Target, a head-tail adaptor protein from Psychrobacter: MVKISRGKLNTPIGILRATTTQDDYGAVISTFAQVSQTFCEWLPLSANAVIQAHTEGMTITAKLHVDLQTDINQTDQIKNLNDGQIYELITVMPVPTDNKKIIICKVSHV

Starting binder, a nanobody numbered sequentially along its chain: EVQLVESGGGLVQAGGSLRLSCVASGITISDYILAWYRQPPGNERDWVATIIGSLTFYADSVKGRFTVSRDNAKNTLYLQMNSLEPEDTATYYCWDVNDDIWGQGTLVTVSS

The predicted pose of the binder on its target:
């Protein structure tokens, strides 16, 4: 195998992290802001791959590979910087042997 | 309280098969994201497989040889391991990804 793993990391993404503030009435407002940018291997799932992991229904749309050292939490969101689409994370799976994390995510519709 | 208990490990010859079980309590496994990890002797835990609803995902090293499944009536996660190799020797753990709860593990030893 030729060493080409970084060539597969061709999709730029923003990592969005929640911060909380209060409005003028004391209500807690949570907003997401980009805290970092990195590259990933983007592995889209077919439109027919519908998963219900909870009773509410869930559509998984992508699997991503990023470097193991990427600072990402399960509560973060991902923005695909090629098209601006935002994704919610379903799970982050560390794979130390391959020096990567695998991320399962879904499109954010809100 | 969530508990996961793995079983089914043991000694097997190369080329053989084993089925591991992970019995869950405190959760209904059909609603959860569940994974198998393994820890070879002297190494870090490494991802093996994940099940989310009807979808399954596998590490390249086990793809085609291992199958993850669940039996919702028994609240049990399974790992069917075929064509075992000595490199598959490890303690195997199930992981409740939603709650970040691990089982205590079951040892699989594959002899040549």
């Amino acid at each position: 195998m030729v060493k080409i793993s970084r060539g597969k990391l061709n999709t730029p993404i923003g990592i969005l992290r929640a911060t909380t503030t209060q409005d003028d009435y004391g209500a807690v407002i949570s907003t997401f802001a980009q805290v970092s940018q990195t590259f990933c291997e983007w592995l889209p799932l077919s439109a027919n791959a519908v998963i219900q992991a909870h009773t509410e229904g869930m559509t998984i749309t992508a699997k991503l590979h990023v470097d193991l050292q990427t600072d990402i939490n399960q509560t973060d969101q991902i923005k695909n910087l090629n098209d601006g689409q935002i994704y919610e994370l379903i799970t982050v799976m560390p794979v130390p042997t391959d020096n990567k994390k695998i991320i399962i995510c879904k499109v954010s519709h809100v | 309280e969530v508990q996961l208990v793995e079983s089914g490990g043991g000694l097997v010859q190369a080329g053989g098969s084993l089925r591991l079980s992970c019995v869950a309590s405190g959760i209904t496994i059909s609603d959860y994201i569940l994974a198998w990890y393994r820890q070879p002797p002297g190494n870090e835990r490494d991802w093996v497989a994940t099940i989310i609803g009807s979808l399954t995902f596998y590490a390249d090293s086990v793809k085609g040889r291992f199958t993850v499944s669940r039996d919702n009536a028994k609240n049990t996660l399974y790992l069917q391991m075929n064509s075992l190799e000595p490199e598959d020797t490890a303690t195997y753990y199930c992981w409740d990804v939603n709650d970040d709860i691990w089982g205590q593990g079951t040892l699989v030893t594959v002899s040549s």

The site spans a target helix, neighbouring strands and loops. The binder's CDR2 meets target Ala49, Ile60, Met93 and Ile104, and its CDR1 touches Ile90. Its framework lies along target Met93 to Thr97, with binder Trp47 against Met93, Val95 and Ile102. All structures and shifts in binding here are computed, not measured. Each candidate modifies the reference, the best design so far.

Candidate 1 is S54G+L55V+V97N. In CDR2, Ser54 has no steady contact and Leu55 rests on target Ala49; in CDR3, Val97 grazes target Gln74 and Thr91. Grafting these changes onto the starting binder greatly improves its predicted grip, making this the reference. The Gly54 backbone hydrogen-bonds to target Gln52, Val55 fits against Ala49, Gln52, Ala53 and Ile60, and Asn97 hydrogen-bonds to Gln74 and Thr91. Binder Ile33 also gains target Met58, and binder Arg70 forms a salt bridge with target Glu56. Smaller side chains may let CDR2 settle against the helix while the amide satisfies polar partners, though the contributions cannot be separated.

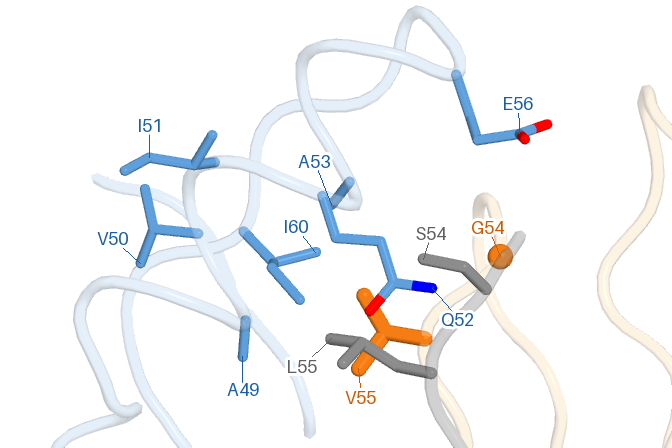
L55V and S54G beside target Ala49, Gln52, Ala53 and Ile60, with old side chains gray, new ones orange and target residues blue. These views use one predicted model apiece and draw its polar contacts as dashes; the description keeps to bonds found in a majority of the models.

Candidate 2 is Y32N+V55L+N97Y. Tyr32 in CDR1 has no steady partner, Val55 sits on the target helix, and Asn97 bonds to target Gln74 and Thr91. Prediction places it far below the reference. No reliable pose emerges; losing the amide and enlarging position 55 are both plausible causes.

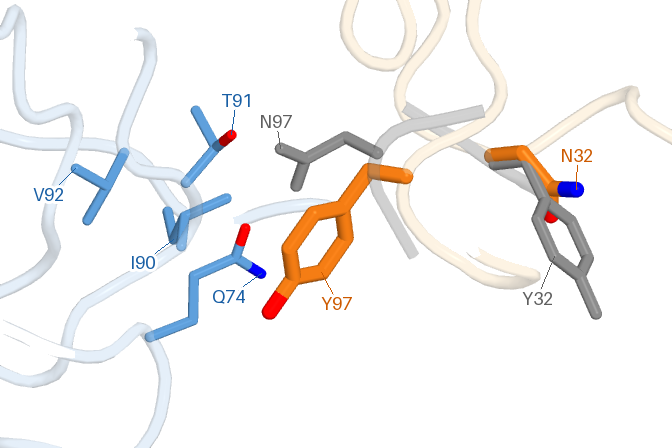
N97Y and Y32N laid onto the earlier pose, with target Gln74, Ile90 and Thr91.

Candidate 3 is N97D alone, at the residue that bonds to target Gln74 and Thr91. Carrying it, the binder is predicted to bind far worse, and its placement is uncertain. Aspartate has nearly the same shape but is charged and cannot donate a side-chain hydrogen bond, suggesting that this spot needs a neutral donor.

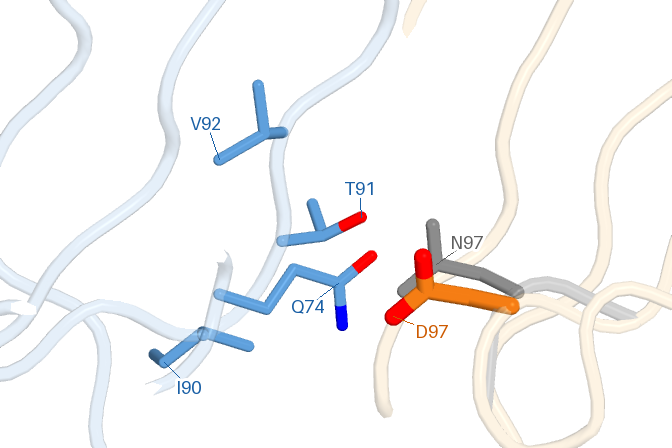
N97D laid onto the earlier pose, near target Gln74 and Thr91.

Candidate 4 is V55L+N97F+D99N. Val55 contacts the target helix and Ile60, Asn97 holds its hydrogen bonds, and Asp99 in CDR3 has no steady partner. The variant's affinity is estimated to be far lower than the reference's. With no dependable pose, the contacts cannot show which change is responsible.

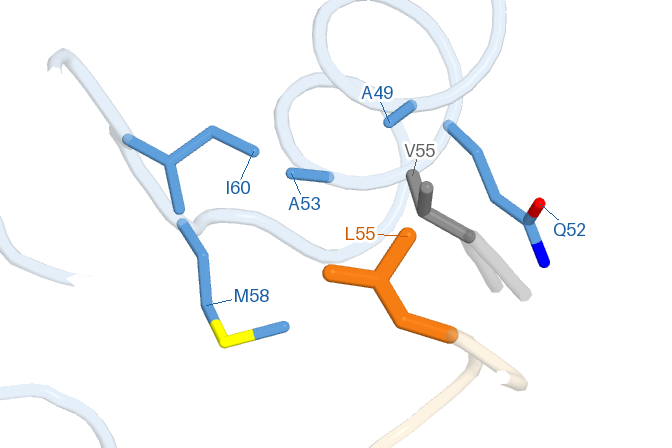
V55L beside target Ala49, Gln52, Ala53 and Ile60.

Candidate 5 isolates N97F, again replacing the partner of target Gln74 and Thr91. The binder bearing it falls far short of the reference in prediction and finds no convincing pose. A bulky ring without hydrogen-bonding groups probably suits this polar spot poorly, which could by itself account for candidate 4.

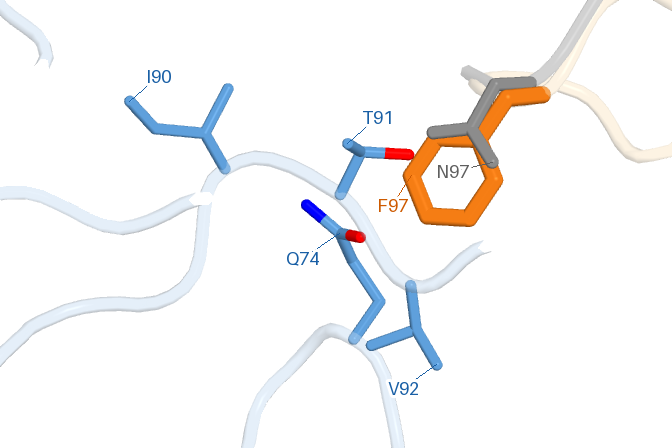
N97F beside target Gln74, Ile90 and Thr91.

Candidate 6 is G54D+F57M+N97A. Gly54 bonds to target Gln52, Phe57 in CDR2 lies on target Leu45, Lys63 and Ile104, and Asn97 bonds to Gln74 and Thr91. The computed call is much weaker binding, with the pose unresolved. Removing the amide, removing the ring or placing an acid near target Glu56 could each contribute.

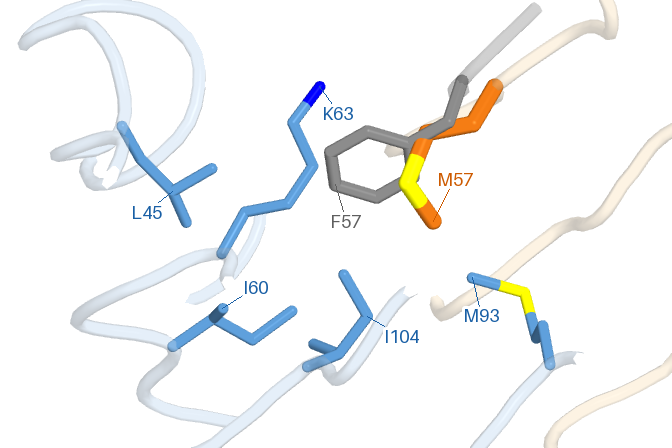
F57M among target Leu45, Lys63 and Ile104.

Candidate 7 is I52D, at a CDR2 residue resting on target Ile104. Grafting it onto the reference greatly loosens the predicted grip. The binder adopts a different pose, with Asp52 hydrogen-bonded to target Thr97 and close to the like-charged target Asp98. The original hydrophobic patch probably cannot accommodate a charge.

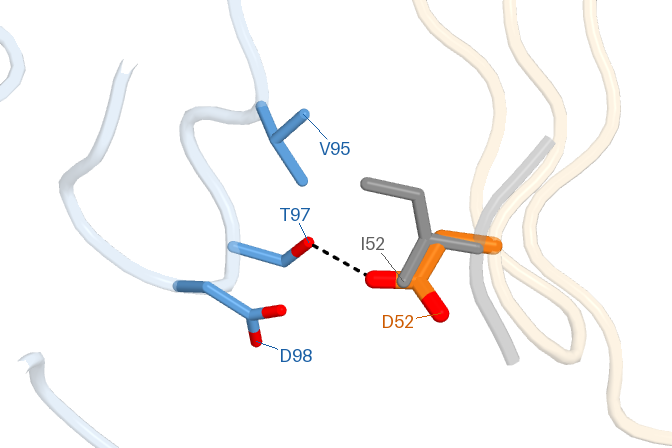
I52D near target Val95, Thr97 and Asp98, with the old binder laid onto the new pose.

Candidate 8 is D100Q, at a CDR3 residue with no steady contact. Prediction places it above the reference, so it is carried forward. Gln100 hydrogen-bonds to target Gln74, probably helped by its longer, neutral side chain. Binder Trp47 and Asn97 gain bonds to the backbone of target Pro94 and Ile90, respectively, while binder Ile33 and Asp46 lose packing against target Ile90 and Thr97.

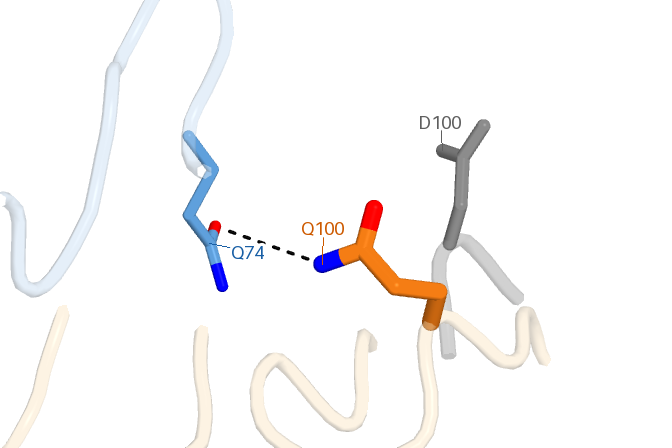
D100Q beside target Gln74.

Candidate 9 is D31R+G54A+V55S. Asp31 in CDR1 brushes target Met58, the Gly54 backbone bonds to target Gln52 and Glu56, and Val55 sits on the helix. Carrying these changes, the binder is expected to bind worse than the reference. Arg31 only grazes target Glu56 and Met58, Ala54 keeps a backbone bond to Gln52 alone, and Ser55 bonds to the Ala49 backbone while staying on the helix. Binder Arg70 loses its salt bridge, so weaker engagement of target Glu56 may explain the decline.

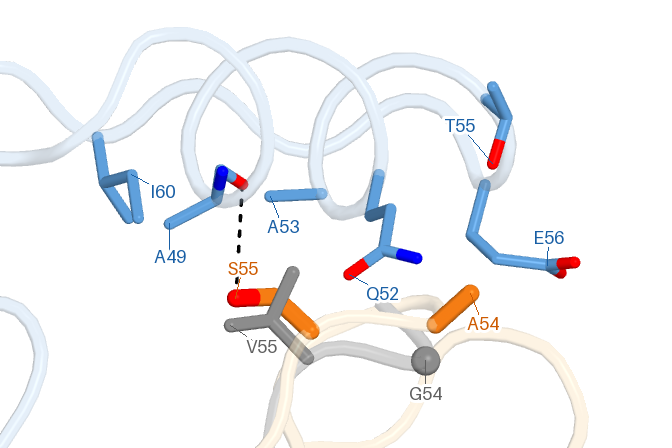
V55S and G54A beside target Ala49, Gln52, Ala53 and Glu56.

Candidate 10 is Y32M+G54L+Q100L. Tyr32 skims target Met58, Gly54 bonds to the helix, and Gln100 bonds to target Gln74. Its estimated affinity is far lower than the reference's. Met32 has no steady contact, and both leucines touch their target neighbours without hydrogen bonds. The Arg70 salt bridge disappears, as does the packing of binder Ile33 and Ile52 on target Met58 and Ile104. Bulk at position 54 may push the loop away.

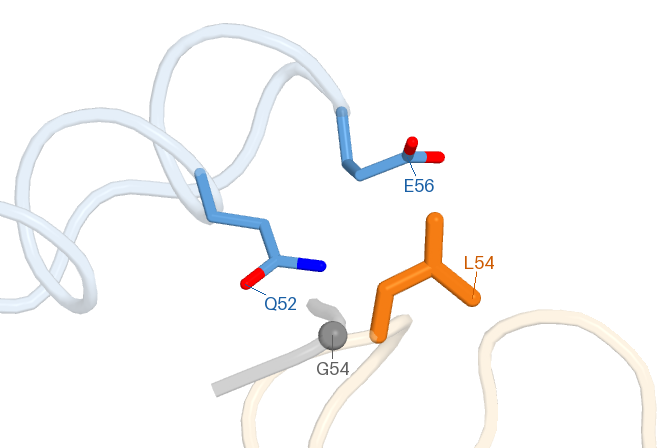
G54L against target Gln52 and Glu56.

Candidate 11 is D31G+T50I+T56L. Asp31 brushes target Met58; in CDR2, Thr50 rests on target Met93 and Thr56 has no steady partner. The binder bearing these changes outperforms the reference in prediction and replaces it. Ile50 covers target Thr91 as well as Met93, while Gly31 still only grazes Met58 and Leu56 makes no lasting contact. Binder Asp46 gains a bond to the target Thr97 backbone, although binder Lys63 now approaches the like-charged target Lys63. Added hydrophobic coverage at position 50 is a likely benefit, but it is not tested alone.

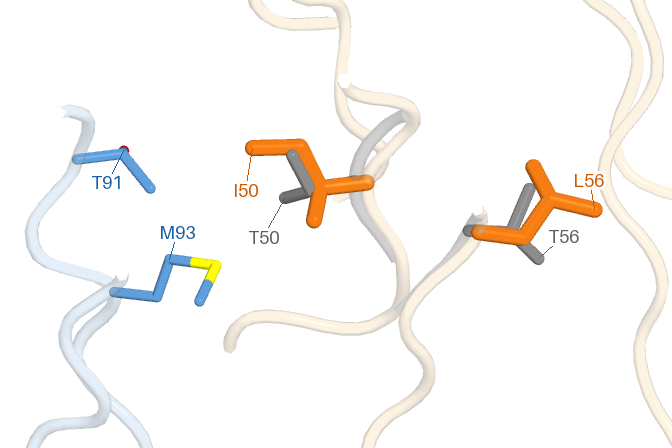
T50I and T56L, with target Thr91 and Met93.

Candidate 12 is I33V+G53D+F57Y. Ile33 in CDR1 leans on target Met58, Gly53 in CDR2 skims the helix and Met58, and Phe57 lies on target Leu45 and Ile104. Binding is computed to weaken sharply, and no trustworthy pose results. An acid near target Glu56 or a hydroxyl among hydrophobic residues might be responsible.

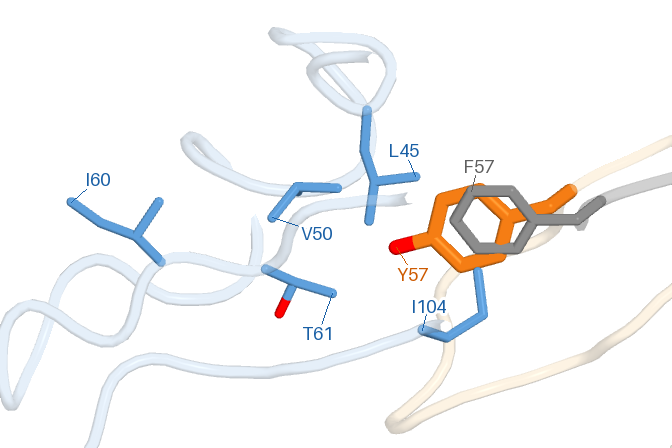
F57Y among target Leu45, Ile60 and Ile104.

Candidate 13 is Y32F+I33D+G53L. Tyr32 lightly touches target Met58, Ile33 rests on it, and Gly53 lies close to the helix. Grafting the set onto the reference greatly loosens the predicted grip and leaves the pose uncertain. Charge against the methionine is one possible cause; crowding at position 53, shared with candidate 12, is another.

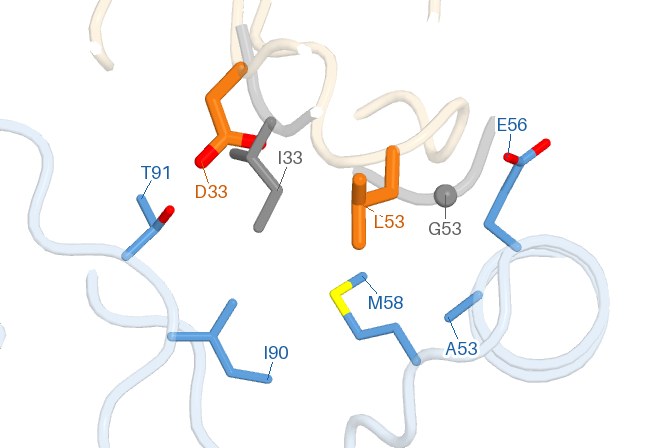
G53L and I33D near target Ala53, Glu56, Met58 and Ile90.

Candidate 14 is G54S+L56T+N97V, restoring three starting residues. Gly54 bonds to the helix, Leu56 has no steady contact, and Asn97 bonds to target Thr91 and the Ile90 backbone. Prediction places it far below the reference. Ser54 still bonds to target Gln52 and Glu56 and Thr56 stays free, but Val97 makes only glancing contacts. Binder Ile52 shifts from target Ile104 to Ile60, and the Arg70 salt bridge and Ile33 packing on Met58 vanish. Losing the amide's bonds probably contributes.

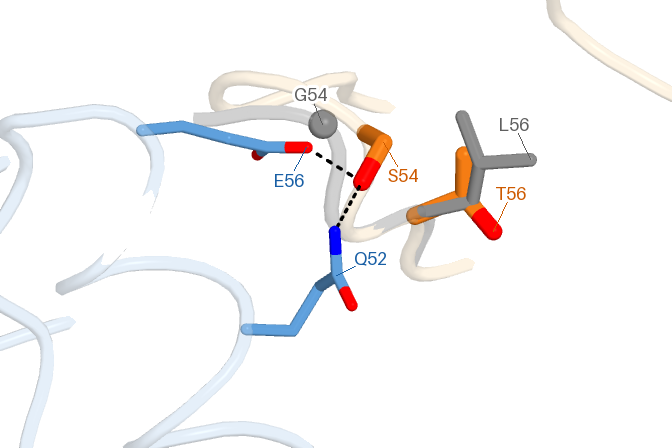
G54S and L56T, with target Gln52 and Glu56.

Candidate 15 is I33M, at the residue leaning on target Met58. Carrying it, the binder is predicted to bind worse than the reference. Met33 reaches both target Met58 and Ile90, but binder Ile50 loses target Thr91 and binder Gln100 loses its bond to Gln74. The longer side chain may gain its contact by disturbing the fit nearby.

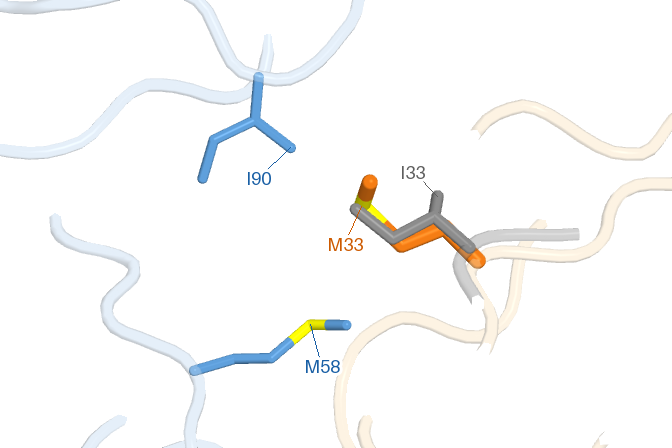
I33M beside target Met58 and Ile90.

Candidate 16 is I52V+G54Q+N97S. Ile52 rests on target Ile104, Gly54 bonds to the helix, and Asn97 bonds to target Ile90 and Thr91. Its affinity is estimated to be far lower than the reference's. Val52 moves to target Met58 and Ile60, Gln54 bonds to Glu56, and Ser97 bonds to Gln74 and Thr91. Despite some new packing, binder Asp46 and Trp47 lose their bonds to the target backbone and Val55 loses Ile60, suggesting a less favorable seating overall.

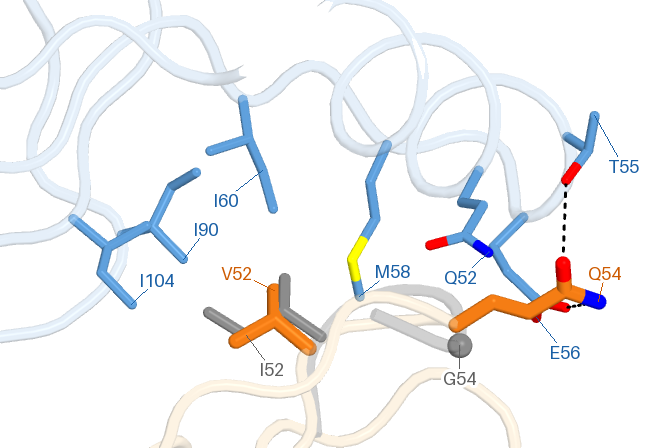
I52V and G54Q near target Gln52, Glu56, Met58, Ile60 and Ile104.

The best design is candidate 11, carrying D31G+T50I+S54G+L55V+T56L+V97N+D100Q. Its interface is confidently modelled, and it is predicted to bind far better than the start.

Final sequence: EVQLVESGGGLVQAGGSLRLSCVASGITISGYILAWYRQPPGNERDWVAIIIGGVLFYADSVKGRFTVSRDNAKNTLYLQMNSLEPEDTATYYCWDNNDQIWGQGTLVTVSS

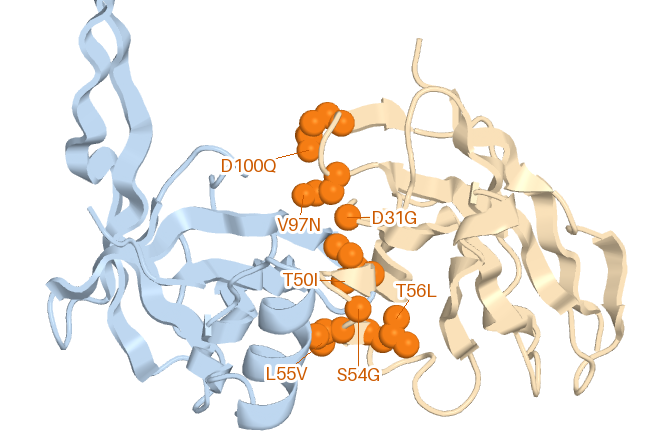
The final complex, with the target pale blue, the binder pale orange and side chains that differ from the start as orange spheres.

The predictions favor hydrophobic side chains at the centre of this interface: binder Trp47 on target Met93, Val95 and Ile102, Ile50 on Thr91 and Met93, Ile52 and Phe57 on Ile104, and Ile33 on Met58. Against the helix they favor compact residues, Gly53, Gly54 and Val55, although these are only varied alongside other changes. In CDR3 they favor neutral amides, with Asn97 bonding to target Thr91 and the Ile90 backbone and Gln100 reaching Gln74. Framework residues complete the interface, with binder Asp46 bonding to target Thr97, and binder Asp60 and Arg70 pairing with target Lys100 and Glu56.

The clearest things to avoid, each predicted from a single change, are aspartate or phenylalanine at binder position 97, aspartate at 52 and methionine at 33. Every candidate that replaces Gly53 or Gly54 also fares worse, and a new contact is a poor guide when it comes at the expense of established ones.